Scientist: A proline flanked by an aspartate and a phenylalanine marks this helical site on the N,N'-diacetylchitobiose-specific enzyme IIB component of PTS.

The target sequence is: MKNIVLCCAAGMSTSMLVQRMQAAAQQKGVEVSIKAVPVAEFKDNLAAADIILLGPQVKYEQAKLQAMADPFGKKVAVIDMMDYGMMKGDAVLDKALKLME

The starting nanobody is: QVQLQESGGGLVQPGGSLRLSCAASGSSVRVDWAGWYRQPPGKQREWVATIFDDDRKNYADSVKGRFAISRDNAKNTVYLQMNDLKPEDTAVYYCNAIAGDPLSWGQGTQVTVSS

Numbering runs sequentially along each chain, without an antibody scheme. How should I read the outcomes?

Colleague: The structures and the effects on binding are both computed, and neither has been checked by experiment. Each round mutates the nanobody and is compared with the parent sequence, the best design so far.

Scientist: Round one is N58H in CDR2. The binder's Asn58 rests against target Pro71 and hydrogen-bonds to its backbone. What happens?

Colleague: The mutation is predicted to be deleterious and is dropped. No reliable pose emerges. In this parent sequence, histidine may not reproduce the amide's hydrogen-bond geometry.

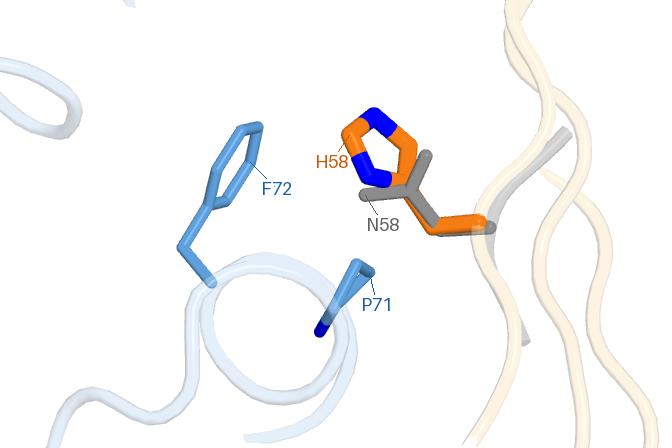
N58H is shown near Pro71 and Phe72, with the old side chain gray, the new one orange and target residues blue. In every panel, a dashed line is a polar contact in that particular model; only those that persist from model to model count as bonds in the text.

Scientist: What about T50M? Thr50, also in CDR2, touches the same target proline.

Colleague: That is predicted to be deleterious, so threonine stays. The binder's placement becomes uncertain, perhaps because methionine is too long for the space beside the proline ring.

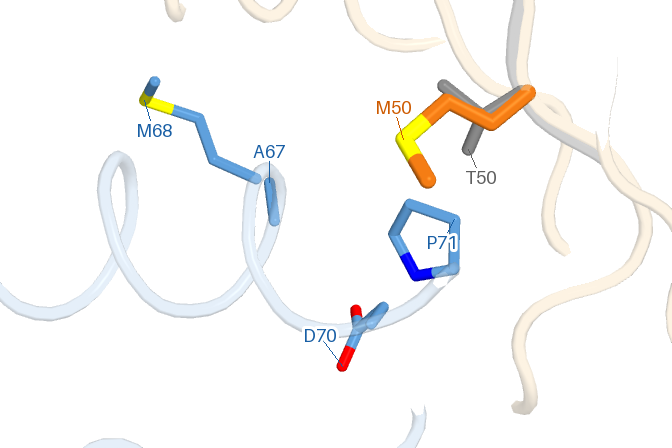
T50M is overlaid on the parent pose near target Ala67, Met68, Asp70 and Pro71.

Scientist: F52I changes the CDR2 phenylalanine lying against target Pro71 and Phe72. How does it fare?

Colleague: The predicted effect is deleterious, and Phe52 is retained. The variant has no dependable pose. A flat aromatic face probably fits those two rings better than a branched aliphatic group does.

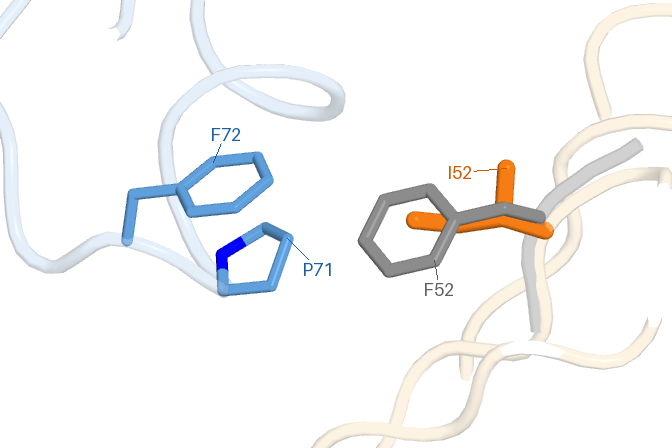
F52I appears beside target Pro71 and Phe72.

Scientist: Round four combines W33L, A34T and N58H. In CDR1, Trp33 contacts target Lys43, Met68 and Phe72, while Ala34 has no steady partner. The binder's Asn58 bonds to the target's Pro71 backbone.

Colleague: Together they are predicted to be deleterious and are set aside. The modeled complex is too uncertain to show new contacts, and the blame cannot be divided among the three.

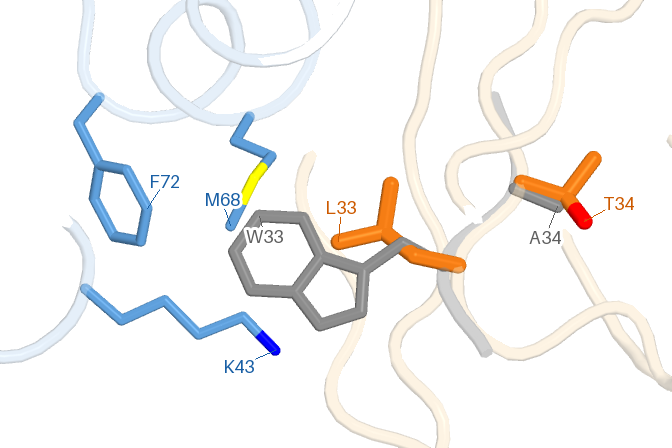
W33L and A34T are overlaid on the parent pose near target Lys43, Met68 and Phe72.

Scientist: And N58D, at that same backbone hydrogen bond?

Colleague: It is predicted to be deleterious, leaving the parent sequence unchanged. No clear binding mode remains. Aspartate cannot donate a hydrogen bond to a backbone carbonyl, and its charge may be unwelcome near target Asp70.

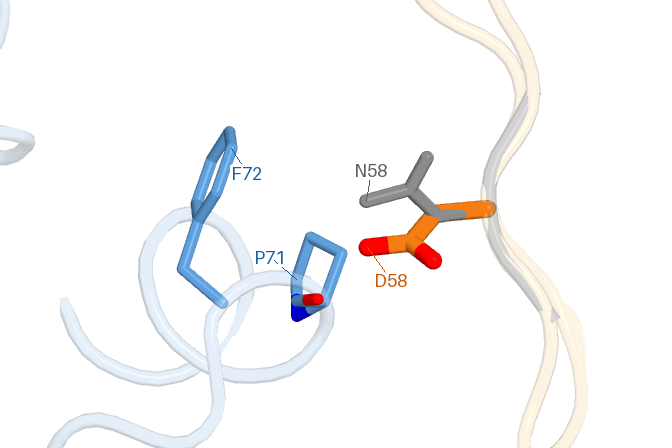
N58D is overlaid on the parent pose beside target Pro71 and Phe72.

Scientist: Round six makes T50E, F52R and D53Y in CDR2. Thr50 meets target Pro71, Phe52 meets target Pro71 and Phe72, and Asp53 only grazes target Lys43.

Colleague: This combination is predicted to be deleterious and is discarded. It yields no trustworthy pose. Burying charges against nonpolar rings is plausibly costly, though no single mutation is isolated.

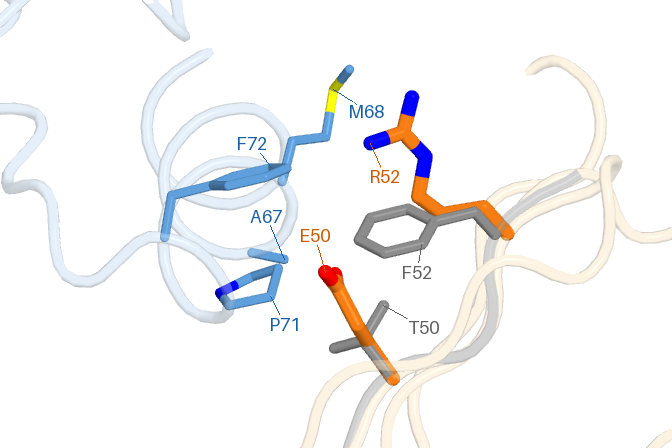
F52R and T50E are overlaid on the parent pose near target Ala67, Met68, Pro71 and Phe72.

Scientist: In CDR3, Ile98 sits against target Lys64, Ala67 and Met68. What does I98S do?

Colleague: Serine is predicted to be deleterious, so isoleucine remains. The new interface is poorly defined. A small polar side chain probably cannot cover the methionine, the alanine and the lysine's hydrocarbon stem.

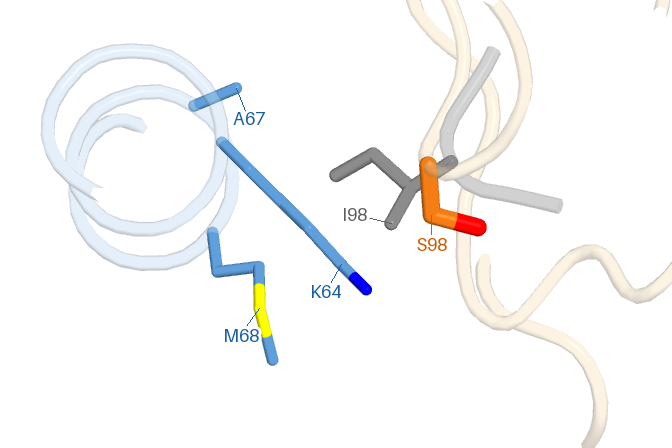
I98S is overlaid on the parent pose near target Lys64, Ala67 and Met68.

Scientist: F52Y adds a hydroxyl to the binder ring facing target Pro71 and Phe72. What follows?

Colleague: The addition is predicted to be deleterious and is not kept. The binder cannot be placed reliably. Aromaticity alone seems insufficient, since the hydroxyl may crowd the site or lose water without finding a partner.

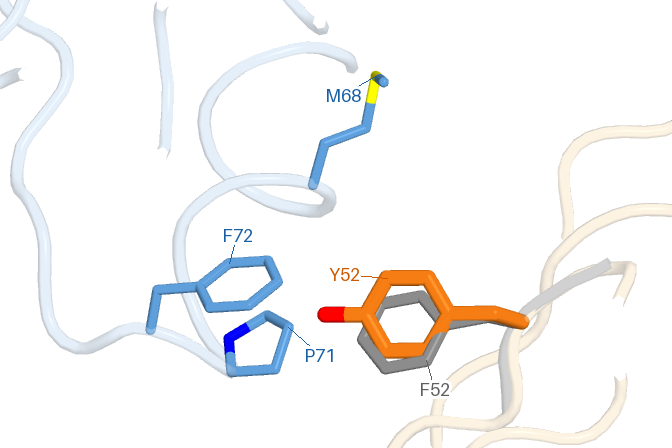
F52Y is overlaid on the parent pose near target Met68, Pro71 and Phe72.

Scientist: Round nine is R30I. Arg30, in CDR1, has no lasting contact with the target.

Colleague: This mutation is predicted to be beneficial and enters the parent sequence. Ile30 makes no steady contact either, but the binder's Asp32 gains a salt bridge to target Lys43. Removing a nearby positive charge may free that aspartate or shift the loop.

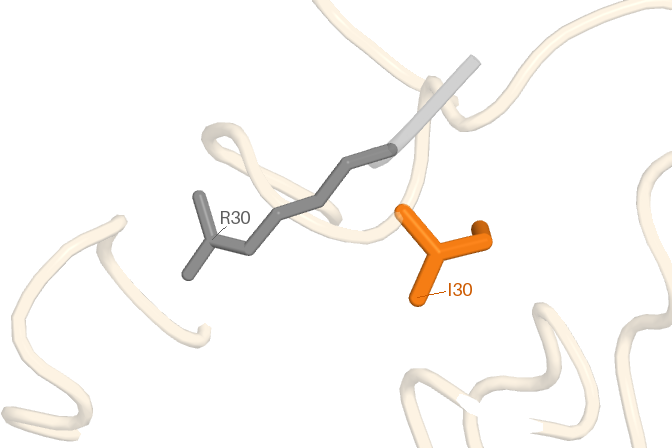
R30I is shown with the old binder laid onto the new pose and no target residue close enough to draw.

Scientist: Next come N58Y, A99M and L103Y. The binder's Asn58 bonds to the target's Pro71 backbone. In CDR3, Ala99 has no steady partner and Leu103 now touches target Ala67.

Colleague: The set is predicted to be strongly deleterious and is dropped. No credible pose results. The larger side chains may crowd the interface, but their separate effects are unknown.

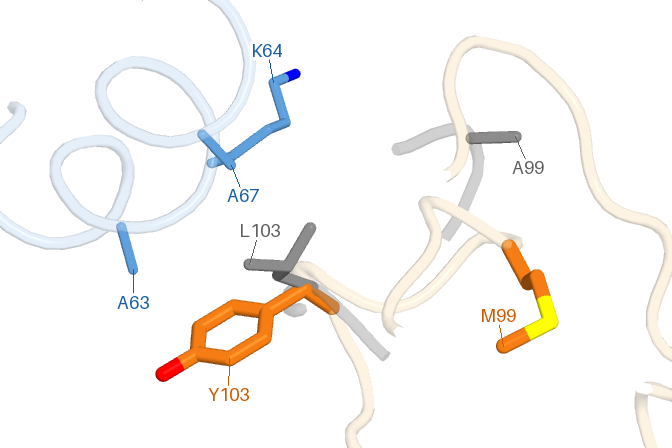
L103Y and A99M are shown with target Ala63, Lys64 and Ala67.

Scientist: Round eleven brings V31P, W33L and N58H. In CDR1, Val31 has no steady contact, and Trp33 touches target Lys43, Met68 and Phe72. The binder's Asn58 still has its hydrogen bond.

Colleague: The three are predicted to be beneficial together, and all carry forward. Leu33 lies against target Ala67 and Met68, and His58 against target Pro71 and Phe72. The binder gives up the Asn58 hydrogen bond, the Asp32 salt bridge and Ile98's contact with target Ala67.

Scientist: How does that square with round four, which also includes W33L and N58H?

Colleague: Here the binder has Ile30 and Pro31 and lacks A34T. Proline might shape CDR1 so that the new packing fits, but no variant isolates that effect.

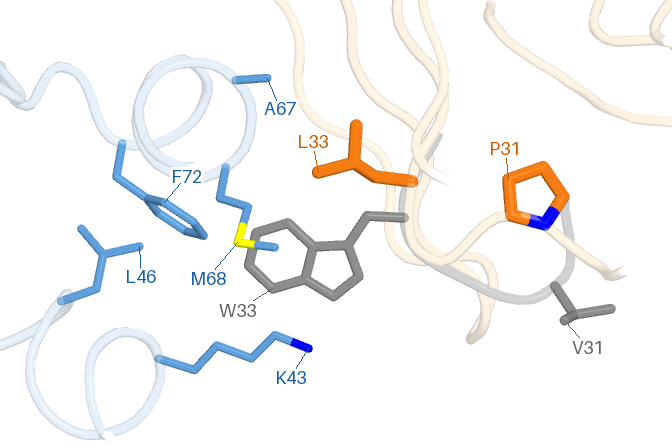
W33L and V31P are shown with target Lys43, Leu46, Ala67, Met68 and Phe72.

Scientist: What of L33W, T50R and I98Q? Leu33 contacts target Ala67 and Met68, Thr50 contacts target Pro71, and Ile98 contacts target Lys64 and Met68.

Colleague: A strongly deleterious effect is predicted, so the parent sequence stands. The new contacts are uncertain. A long, charged residue at 50 and a polar one at 98 could both disturb packing, and tryptophan may no longer suit the altered loop.

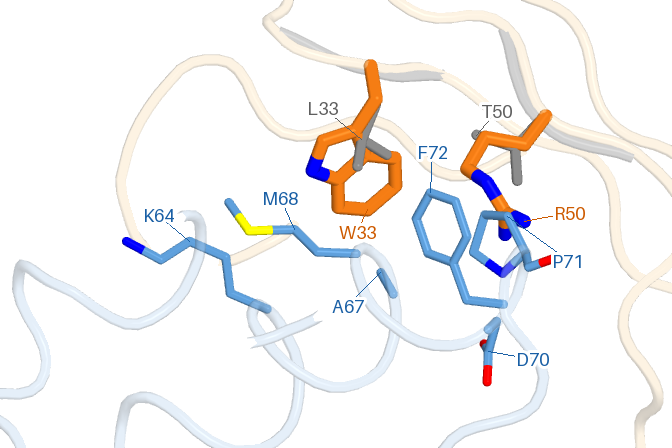
T50R and L33W are overlaid on the parent pose near target Lys64, Ala67, Met68, Asp70, Pro71 and Phe72.

Scientist: Round thirteen combines H58M, N96F and I98Y. His58 meets target Pro71 and Phe72, Asn96 in CDR3 just brushes target Ala67, and Ile98 covers target Lys64 and Met68.

Colleague: These are predicted to be strongly deleterious, and none is kept. Without a dependable pose, I can only suggest that two new aromatic rings overfill the space against the helix. Losing histidine may also matter.

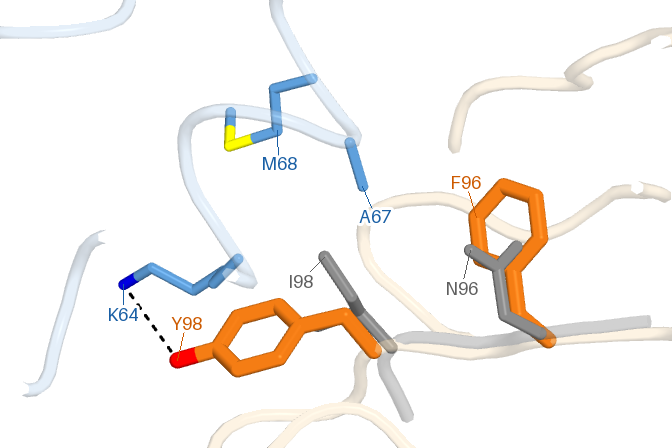
I98Y and N96F appear beside target Lys64, Ala67 and Met68.

Scientist: How about T50W alone, where the binder's threonine touches target Pro71?

Colleague: Tryptophan is predicted to be strongly deleterious, so Thr50 stays. No convincing complex emerges. Every replacement tried here is larger than threonine, which suggests limited room.

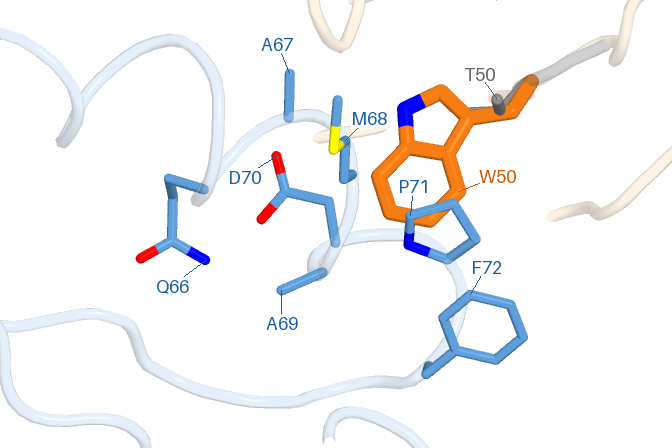
T50W is overlaid on the parent pose beside target residues Gln66 through Phe72.

Scientist: And I98R, at the binder's contact with target Lys64 and Met68?

Colleague: It is predicted to be strongly deleterious and is rejected. The pose is unresolved, but arginine would replace compact hydrophobic packing with a positive charge near a lysine, probably a poor trade.

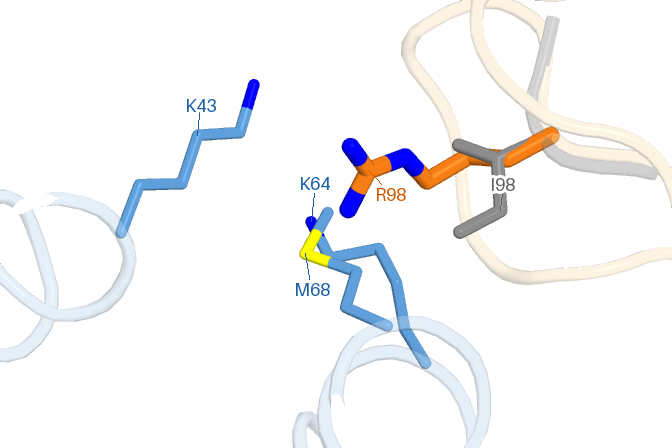
I98R is overlaid on the parent pose near target Lys43, Lys64 and Met68.

Scientist: Round sixteen is P102N. Pro102 lies in CDR3 without a steady target contact.

Colleague: The change is predicted to be beneficial and joins the parent sequence. Asn102 also lacks a steady partner, but neighboring Asp101 gains a backbone hydrogen bond with target Lys64, while the binder's Leu103 leaves target Ala67. Releasing proline's backbone constraint may let the loop reach the lysine.

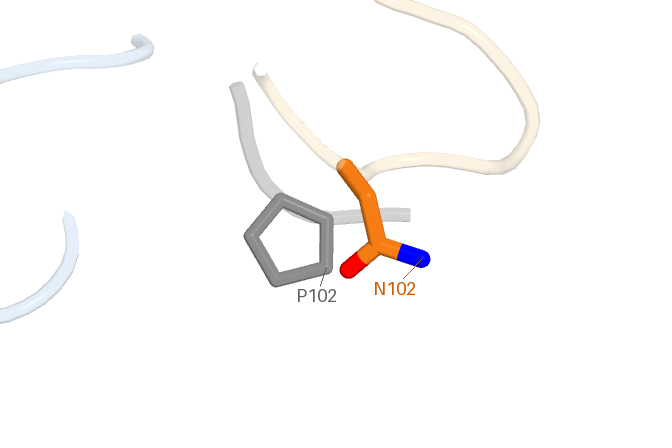
P102N is shown with no target residue close enough to draw.

Scientist: What does F52V do to the binder's contact with target Pro71 and Phe72?

Colleague: Valine is predicted to be strongly deleterious, and phenylalanine is retained. Val52 holds no consistent contact with the target, probably because it is too short to reach those rings.

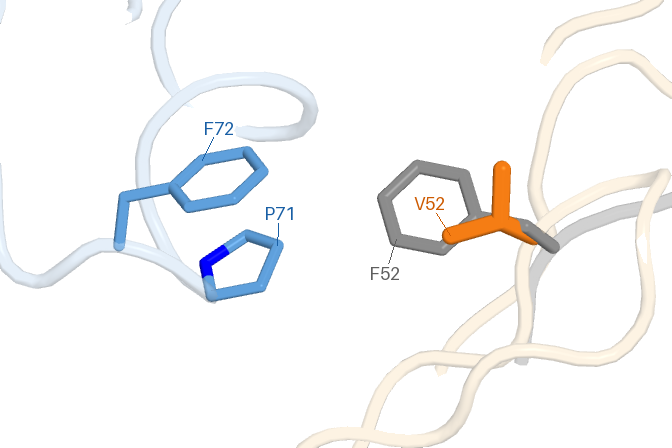
F52V appears beside target Pro71 and Phe72.

Scientist: Which design is best overall?

Colleague: The one carrying R30I, V31P, W33L, N58H and P102N. Together these are predicted to be strongly beneficial relative to the start, with moderate confidence in the modeled interface.

Its sequence is: QVQLQESGGGLVQPGGSLRLSCAASGSSVIPDLAGWYRQPPGKQREWVATIFDDDRKHYADSVKGRFAISRDNAKNTVYLQMNDLKPEDTAVYYCNAIAGDNLSWGQGTQVTVSS

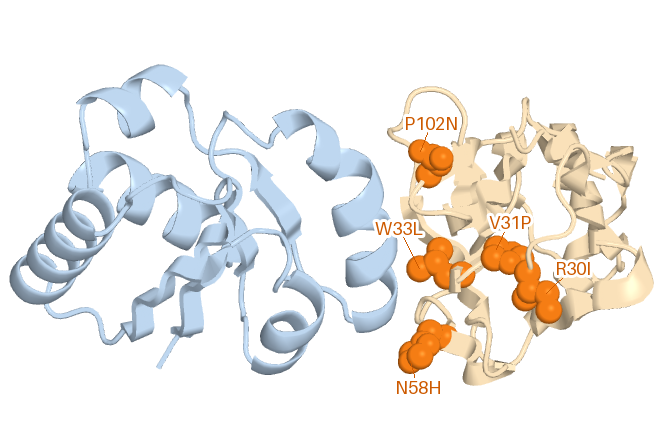
The final complex shows the target in pale blue and the binder in pale orange, with side chains that differ from the start as orange spheres.

Scientist: What does this target want from a binder?

Colleague: The predictions favor close packing around target Pro71 and Phe72. The binder supplies a small threonine at 50, a phenylalanine at 52 and, alongside the altered CDR1, a histidine at 58. In the framework, Tyr37 hydrogen-bonds to target Asp70 and Trp47 lies against target Asp70 and Pro71, though neither binder position is varied.

Along the adjoining helix, they favor aliphatic binder residues: Leu33 on target Met68, Ile98 on target Lys64 and Met68, and Leu103 on target Ala63 and Lys64. The binder's Asp101 adds a backbone hydrogen bond with that lysine, and loop residues Ile30 and Asn102 appear to help indirectly.

They argue against bulk at 50, aliphatic residues or tyrosine at 52, aspartate at 58, and polar or charged residues at 98. Choices at 33 and 58 seem to depend on the rest of the binder and are best judged in combination.